# Mutating a minibinder against a grass ankyrin-like protein

The target is an ankyrin-like protein from the grass family, Poaceae.

Target sequence: MYGHLPIEVAALCGARKDVETLFPVTSRIPCVHDWTVDGIINYAKSLPDVKDEEFCEAMLDMGKFQGREAVKNKDYRGAMHIYTKAIALNTRDASLFSNRSLCWLKLGEGEKALIDAEACRMMQPNWPEACYRQGAALMLLKDYKNACSSFLDGLKLEPENVKMNNALRLCLVQRKVDVIEND

Starting binder: MDEIILEILEIAEEMFTKNPKKYKKIFKVDQGGFSNWIRMLVLASNLSVSERLDMAIFYKEFKKFLEGDSDDASDLISAIKEAIKHIKKSMNN

A model of the two together, with the target as the first chain:
């Protein structure tokens, strides 16, 4: 069925010489009315135009939806893979890095979670969620001093954030334990 | 439809591996015909969301290679290989 695909690819690429080479040995494609080199090229050009921006945005939207569903289902590895691919499409979307940082955190990958959280902070310095992600990653790495600093930065932006306040309290307890054990 | 996409990717890998400079020139004069066909095939496909993202990444690297001054297709070829790998794995399950 698809043995004629190489000639369609050549036609869509505008590679007339490749179409000319493939034409004598390719089976007729049923939907091409004018079975000549020019006819195949004109058919390829007549296909509906799907704009570049609309295509990429649609793929990103599907990826974001599936990533959120995977997180809801606690499939953090699956979500991480989706967000990694989505980031490759749009490296300027801080929410993708925040979501991947959460996935890394749940997977126990503190260093990777921190890298993504720092990317969030760089892209959106006034975003409390980015501060939270950074603090959480530093907590996993047992860097309690810097984790507390990150949570405090987030609380400067959003003082009544319950989740951040609870994280800071836990961090301060762990910092005290760490100081005692190290004299 | 997934078989068609796989065959297109395998042809594209060969073309850009063997002669990236030649095919860069050919695709530049295409005026978006190949790009439109790829987008249409992906939209009509049964590819998973993950595989559709692989195709979008390939598409973005393809456009970057065509618009850039370098004939280095390494990033483009890597995107093609990753899409092939993922789609083949899905088809074998």
């Amino acid at each position: 069925m698809y043995g004629h695909l190489p000639i369609e690819v050549a036609a869509l690429c505008g590679a007339r010489k490749d179409v000319e080479t493939l034409f004598p040995v390719t089976s007729r494609i049923p939907c091409v009315h004018d079975w000549t080199v020019d006819g195949i090229i004109n058919y390829a050009k007549s296909l509906p135009d799907v704009k570049d921006e609309e295509f990429c945005e649609a793929m990103l939207d599907m990826g974001k939806f599936q990533g959120r569903e995977a997180v809801k289902n606690k499939d953090y590895r699956g979500a991480m893979h989706i967000y990694t691919k989505a980031i490759a499409l749009n490296t300027r979307d801080a929410s993708l890095f925040s979501n991947r940082s959460l996935c890394w955190l749940k997977l126990g990958e503190g260093e990777k979670a921190l890298i993504d959280a720092e990317a969030c902070r760089m892209m959106q310095p006034n975003w409390p969620e980015a501060c939270y992600r950074q603090g959480a990653a530093l907590m996993l790495l047992k860097d309690y001093k810097n984790a507390c600093s990150s949570f405090l930065d987030g609380l400067k932006l959003e003082p009544e954030n319950v989740k951040m306040n609870n994280a800071l309290r836990l961090c301060l307890v762990q910092r005290k334990v760490d100081v005692i054990e190290n004299d | 439809m997934d078989e068609i996409i796989l065959e297109i990717l395998e042809i594209a890998e060969e073309m850009f591996t063997k002669n990236p400079k030649k095919y860069k020139k050919i695709f530049k004069v295409d005026q978006g015909g190949f790009s439109n066909w790829i987008r249409m095939l992906v939209l009509a496909s049964n590819l998973s969301v993950s595989e559709r993202l692989d195709m979008a990444i390939f598409y973005k690297e393809f456009k970057k290679f065509l618009e850039g001054d370098s004939d280095d297709a390494s990033d483009l070829i890597s995107a093609i290989k990753e899409a092939i790998k993922h789609i083949k794995k899905s088809m074998n399950n």

All structures and outcomes here are computed predictions, and none has been checked in the lab.

## Round 1: What does asparagine do at position 49?

V49N has a negative predicted effect, so the starting sequence remains the working design. V49, on the binder's fourth helix, rests against target M62 and Q66. Polar asparagine may suit that spot less than valine, but the mutant's pose is too uncertain to show what changes.

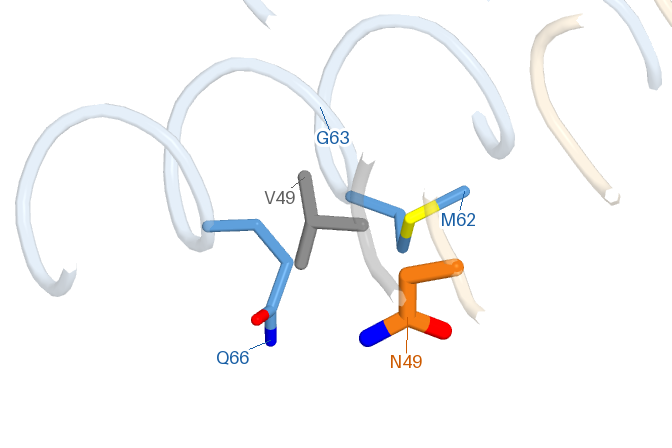
V49N beside target M62, G63 and Q66, with the old side chain gray, the new one orange and target residues blue. Throughout, dashed lines are the polar contacts of just the one model drawn; a bond that most other predictions lack is treated as absent in the text.

## Round 2: How does lysine compare with methionine at position 40?

The predicted effect of M40K is strongly positive, and it joins the working design. On the binder's third helix, methionine touches P48 and V50 in a target loop. Lysine lies along target L47, P48 and D49, hydrogen bonds to the L47 backbone and forms a salt bridge with D49.

The binder shifts, and its R39 gives up a salt bridge to target D49 while its N36 gains a hydrogen bond there. Lysine probably fits because it keeps a long stem for packing and adds a charged tip for the loop's oxygens.

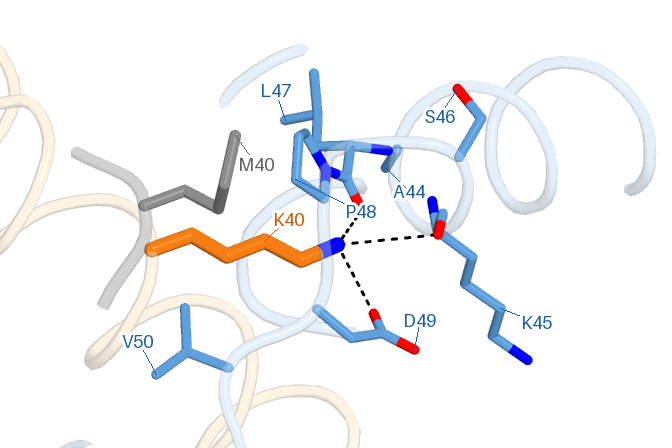
M40K with target residues A44 through V50.

## Round 3: What about tryptophan at position 40?

K40W is negative in the prediction, and lysine stays. Tryptophan touches target P48 but loses the L47 hydrogen bond and the D49 salt bridge. Binder N36 also loses its hydrogen bond to D49. A broad ring seems a poor trade for these polar links.

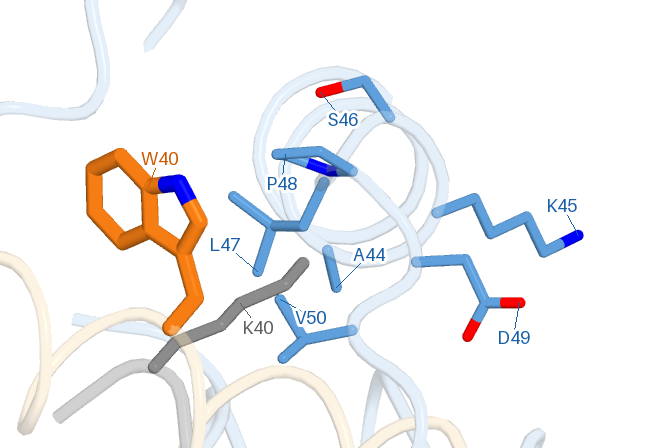
K40W near target L47, P48 and D49.

## Round 4: What happens when positions 30 and 34 change together?

D30T with F34L has a strongly negative predicted effect, and neither is kept. In the working design, D30 on helix 2 and F34 on helix 3 make no consistent contact with the target. Both replacements reach target V9, so the contacts do not explain the setback, and the blame cannot be divided between them.

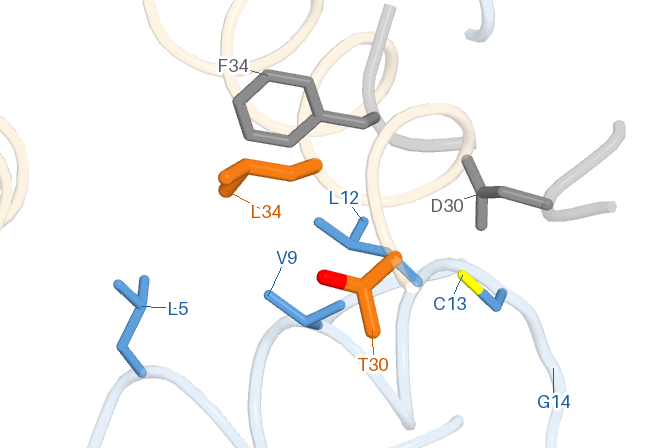
D30T and F34L with target V9, L12 and C13.

## Round 5: How does tyrosine fare at position 52?

For R52Y, the predicted effect is negative, leaving the working design unchanged. Arginine on helix 4 leans on target M62, while tyrosine covers M59 as well, in a shifted pose. The extra packing does not account for the result, though a rigid ring may be harder to accommodate than a flexible, charged chain.

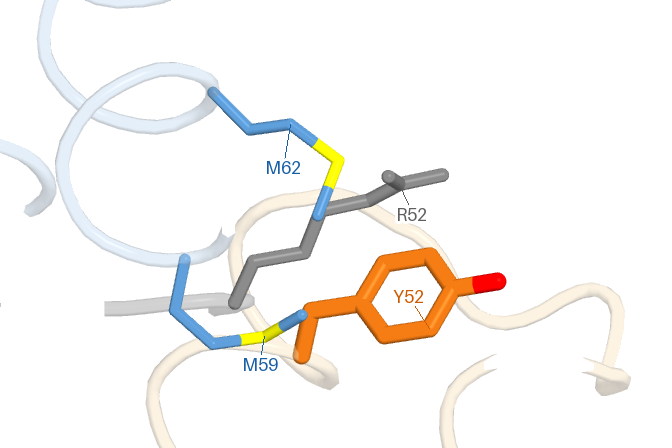
R52Y beside target M59 and M62.

## Round 6: What do leucine at 34 and methionine at 40 do together?

Combining F34L and K40M gives a large negative predicted effect, and the pair is dropped. Neither residue at binder position 34 touches the target consistently. Methionine at 40 retains contact with target P48 but gives up the L47 hydrogen bond and D49 salt bridge. Undoing round 2 is the likely cause, although F34L may contribute.

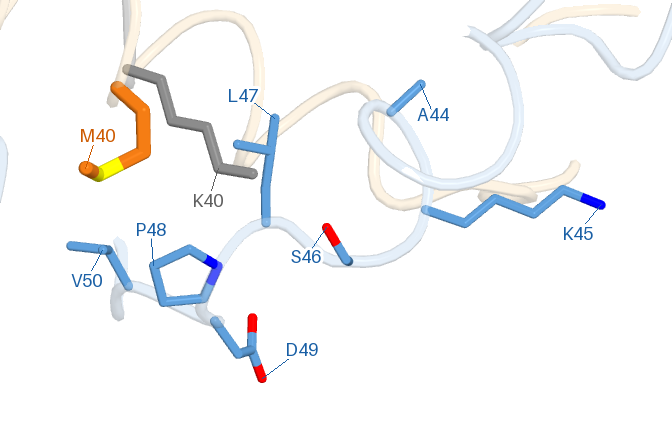
K40M alongside target L47, P48, D49 and V50.

## Round 7: How does helix 4 respond to bulkier side chains?

S50Y with A56I comes out strongly negative in the prediction, so both are left behind. Binder S50 hydrogen bonds to target K85, and binder A56 nestles against target M59 and L89. Larger residues could crowd this face, but the mutant has no reliable pose, and neither mutation is tested alone.

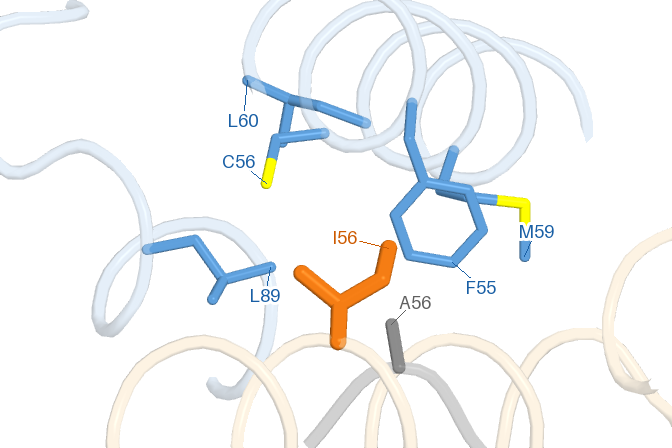
A56I among target F55, M59 and L89.

## Round 8: What follows from asparagine at 39 and tryptophan at 50?

The predicted effect of R39N plus S50W is negative, and the working design stands. R39, on helix 3, hydrogen bonds to the backbone of target V50 and runs along V50, K51, D52 and F55. The shorter asparagine reaches only F55. Tryptophan at 50 exchanges serine's hydrogen bond for packing against target H81 and K85. Either lost hydrogen bond could matter.

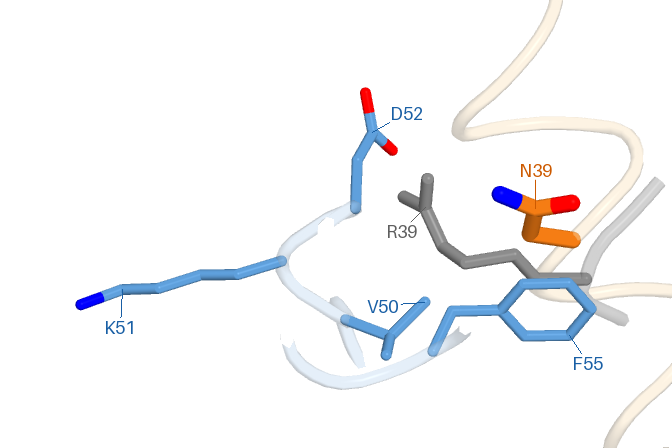
R39N with target V50, K51, D52 and F55.

## Round 9: How does tyrosine compare with arginine at position 39?

R39Y has a strongly negative predicted effect and is set aside. The ring still meets target V50 and F55, but the backbone hydrogen bond and the contacts with K51 and D52 disappear. The shifted binder picks up contacts with target L5, V9 and C13, which apparently cannot make up for the losses around the loop.

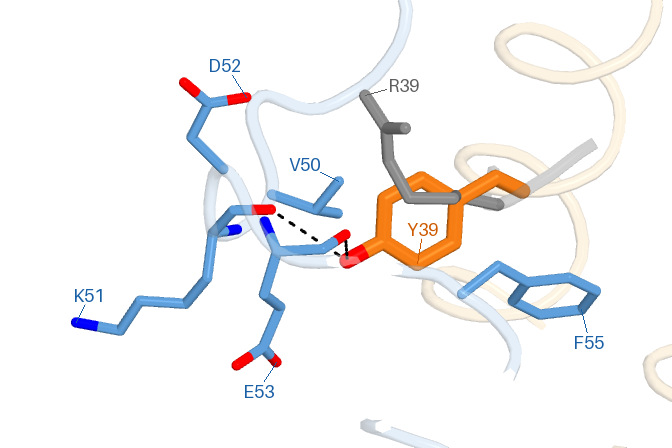
R39Y near target V50, D52, E53 and F55.

## Round 10: What about histidine at position 39?

R39H is roughly neutral in the prediction, so arginine remains. Histidine lets go of the target V50 backbone, but it hydrogen bonds to D52 and sits against D52 and F55. In the adjusted pose, binder S35 bonds to target D52 and binder N36 to the V50 backbone. These gains may offset losses such as the bond between binder K40 and target L47.

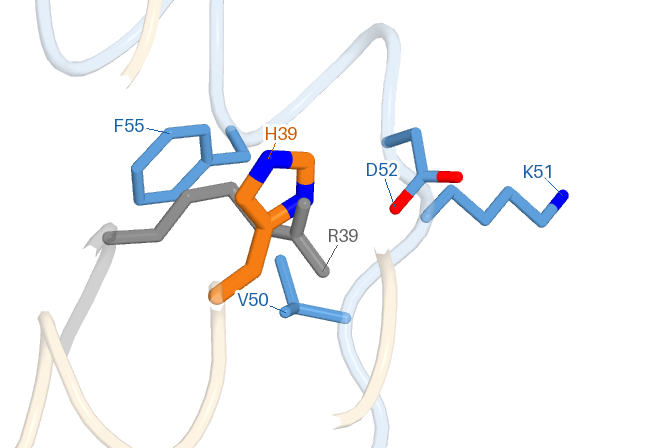
R39H beside target V50, K51, D52 and F55.

## Round 11: And tryptophan at position 39?

With R39W, the predicted effect is strongly negative, and arginine again stays. Tryptophan contacts target V50, D52 and F55 and trades the V50 backbone bond for one to D52. Histidine also bonds to D52, so that bond alone is not enough. The bigger ring may unsettle helix 4, where binder R52, L53 and Y59 lose touch with target M62, I82 and F55, respectively.

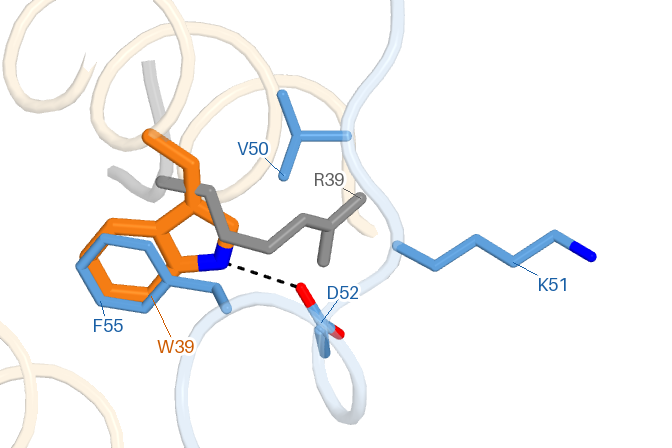
R39W with target V50, D52 and F55.

## Round 12: What does valine do at position 30?

D30V produces a large negative predicted effect and is not retained. Aspartate has no regular partner on the target, whereas valine settles against target V9 and C13 as the binder shifts. Hydrophobic contact like this usually looks attractive, and it offers no explanation for the outcome.

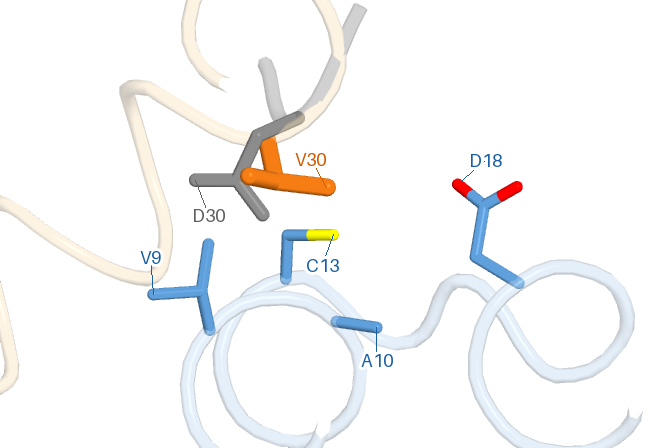
D30V near target V9, A10, C13 and D18, with the old binder overlaid on the new pose.

## Round 13: How does leucine fare at position 30?

D30L is also strongly negative in the prediction, so aspartate stays. Leucine adds contact with target V9, with no changes elsewhere. Threonine (paired with F34L), valine and leucine all reach V9, and all fare badly. Aspartate may support the binder's local shape or supply a useful charge, roles that direct contacts would not reveal.

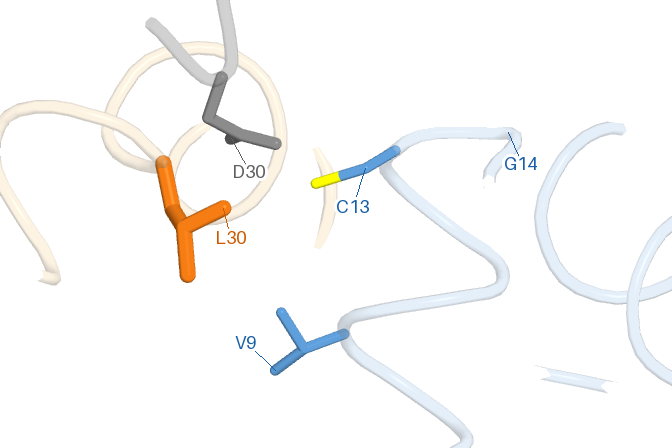
D30L beside target V9, C13 and G14.

## Round 14: What does a smaller aromatic ring do at position 37?

W37F has a positive predicted effect and joins M40K in the working design. From helix 3, both rings press against target L12 and A44. The pose shifts, and binder L53 regains contact with target M59, but several unsuccessful variants do that too. Phenylalanine may simply fit more comfortably, though the contacts leave the reason open.

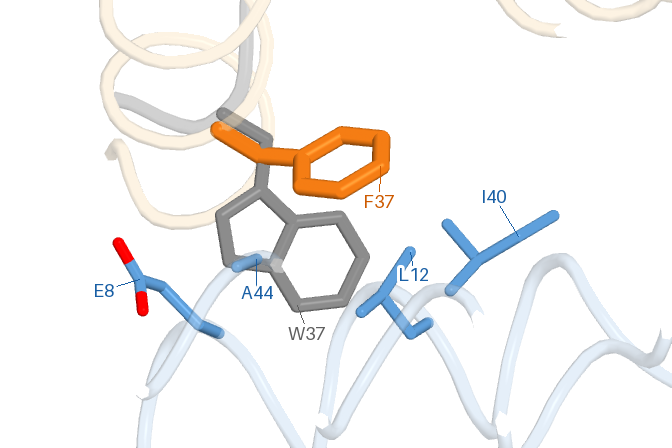
W37F among target E8, L12, I40 and A44, with the old binder overlaid on the new pose.

## Round 15: What happens with lysine at 52 and leucine at 59?

Together, R52K and Y59L have a positive predicted effect, and both helix 4 mutations are carried forward. Lysine preserves arginine's contact with target M62. Leucine stays against target F55 but loses tyrosine's packing and hydrogen bond with target D52.

In the new pose, binder R39 forms a salt bridge with that aspartate, while binder N36 and K60 gain packing against target D49 and L89, respectively. Removing tyrosine may free target D52 for R39, but neither mutation can be credited alone.

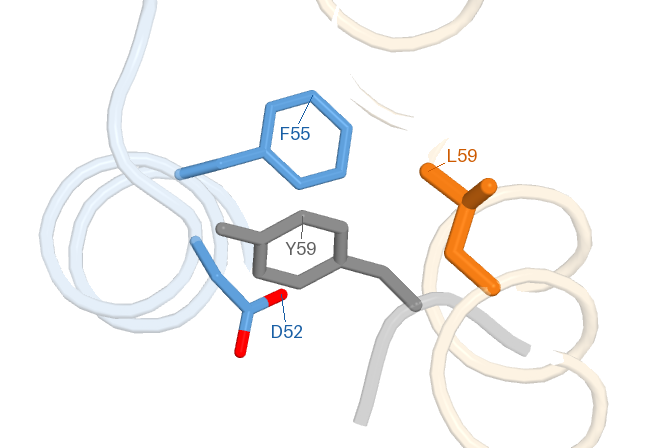
Y59L next to target D52 and F55.

## Round 16: How does leucine compare with phenylalanine at position 37?

The predicted effect of F37L is about neutral, and phenylalanine stays. In the working design, the ring now contacts target L12, I40 and A44, whereas leucine only grazes A44. Losing that packing at so little cost suggests that filling this site is not essential.

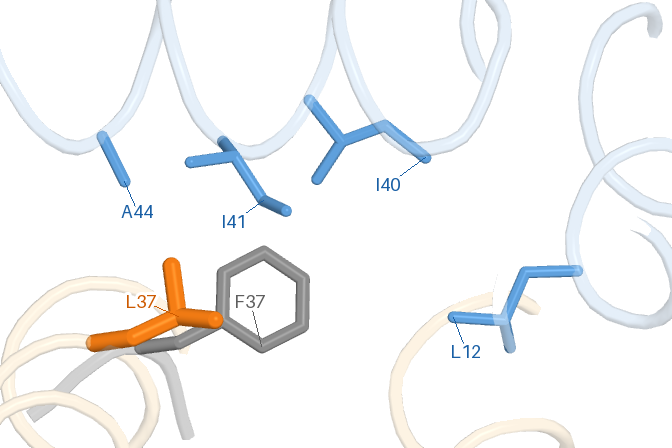
F37L with target L12, I40, I41 and A44.

## Round 17: What does leucine do at position 10?

E10L leaves the prediction essentially unchanged and is not adopted. This position lies on the binder's first helix, and neither glutamate nor leucine makes lasting contact with the target, which fits a neutral result.

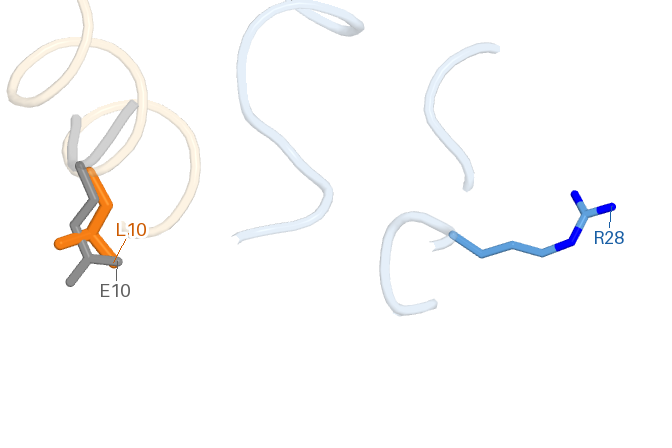
E10L shown with target R28.

## The resulting design

The best design overall is the one from round 15, carrying W37F, M40K, R52K and Y59L. It ranks far above the starting binder, and its interface is predicted with confidence.

Final sequence: MDEIILEILEIAEEMFTKNPKKYKKIFKVDQGGFSNFIRKLVLASNLSVSEKLDMAIFLKEFKKFLEGDSDDASDLISAIKEAIKHIKKSMNN

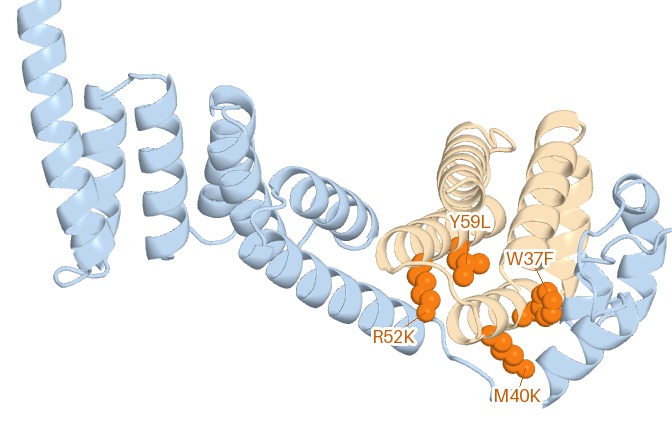
The whole final complex, with the target pale blue, the binder pale orange and the side chains that differ from the start as orange spheres.

## What this target wants from a binder

The predictions favor long, positively charged side chains on helix 3, facing the target loop from L47 to D52. Lysine at binder position 40 is the clearest case, pairing with target D49 and bonding to the backbone of A44 and L47. Arginine at 39 pairs with target D52 and bonds to the V50 backbone. Histidine is a comparable substitute there, while tyrosine and tryptophan fare far worse.

Hydrophobic packing completes the modelled interface. Binder V42, L43 and L59 gather around target F55, and binder V49, L53, A56 and I57 cover a surface that includes target M59, M62, I82, A88 and L89. Binder S50 and D54 provide polar partners for target K85. Most of these positions are never varied alone, so their roles rest mainly on the predicted structure. At binder position 37, phenylalanine is favored over tryptophan, with leucine about as good, and lysine at 52 is favored in combination with leucine at 59.

The predictions argue against methionine or tryptophan at binder position 40, asparagine at 49, tyrosine at 52, and enlarging 50 and 56 together. They also favor keeping aspartate at 30, where hydrophobic replacements touch more of the target yet give a much poorer design.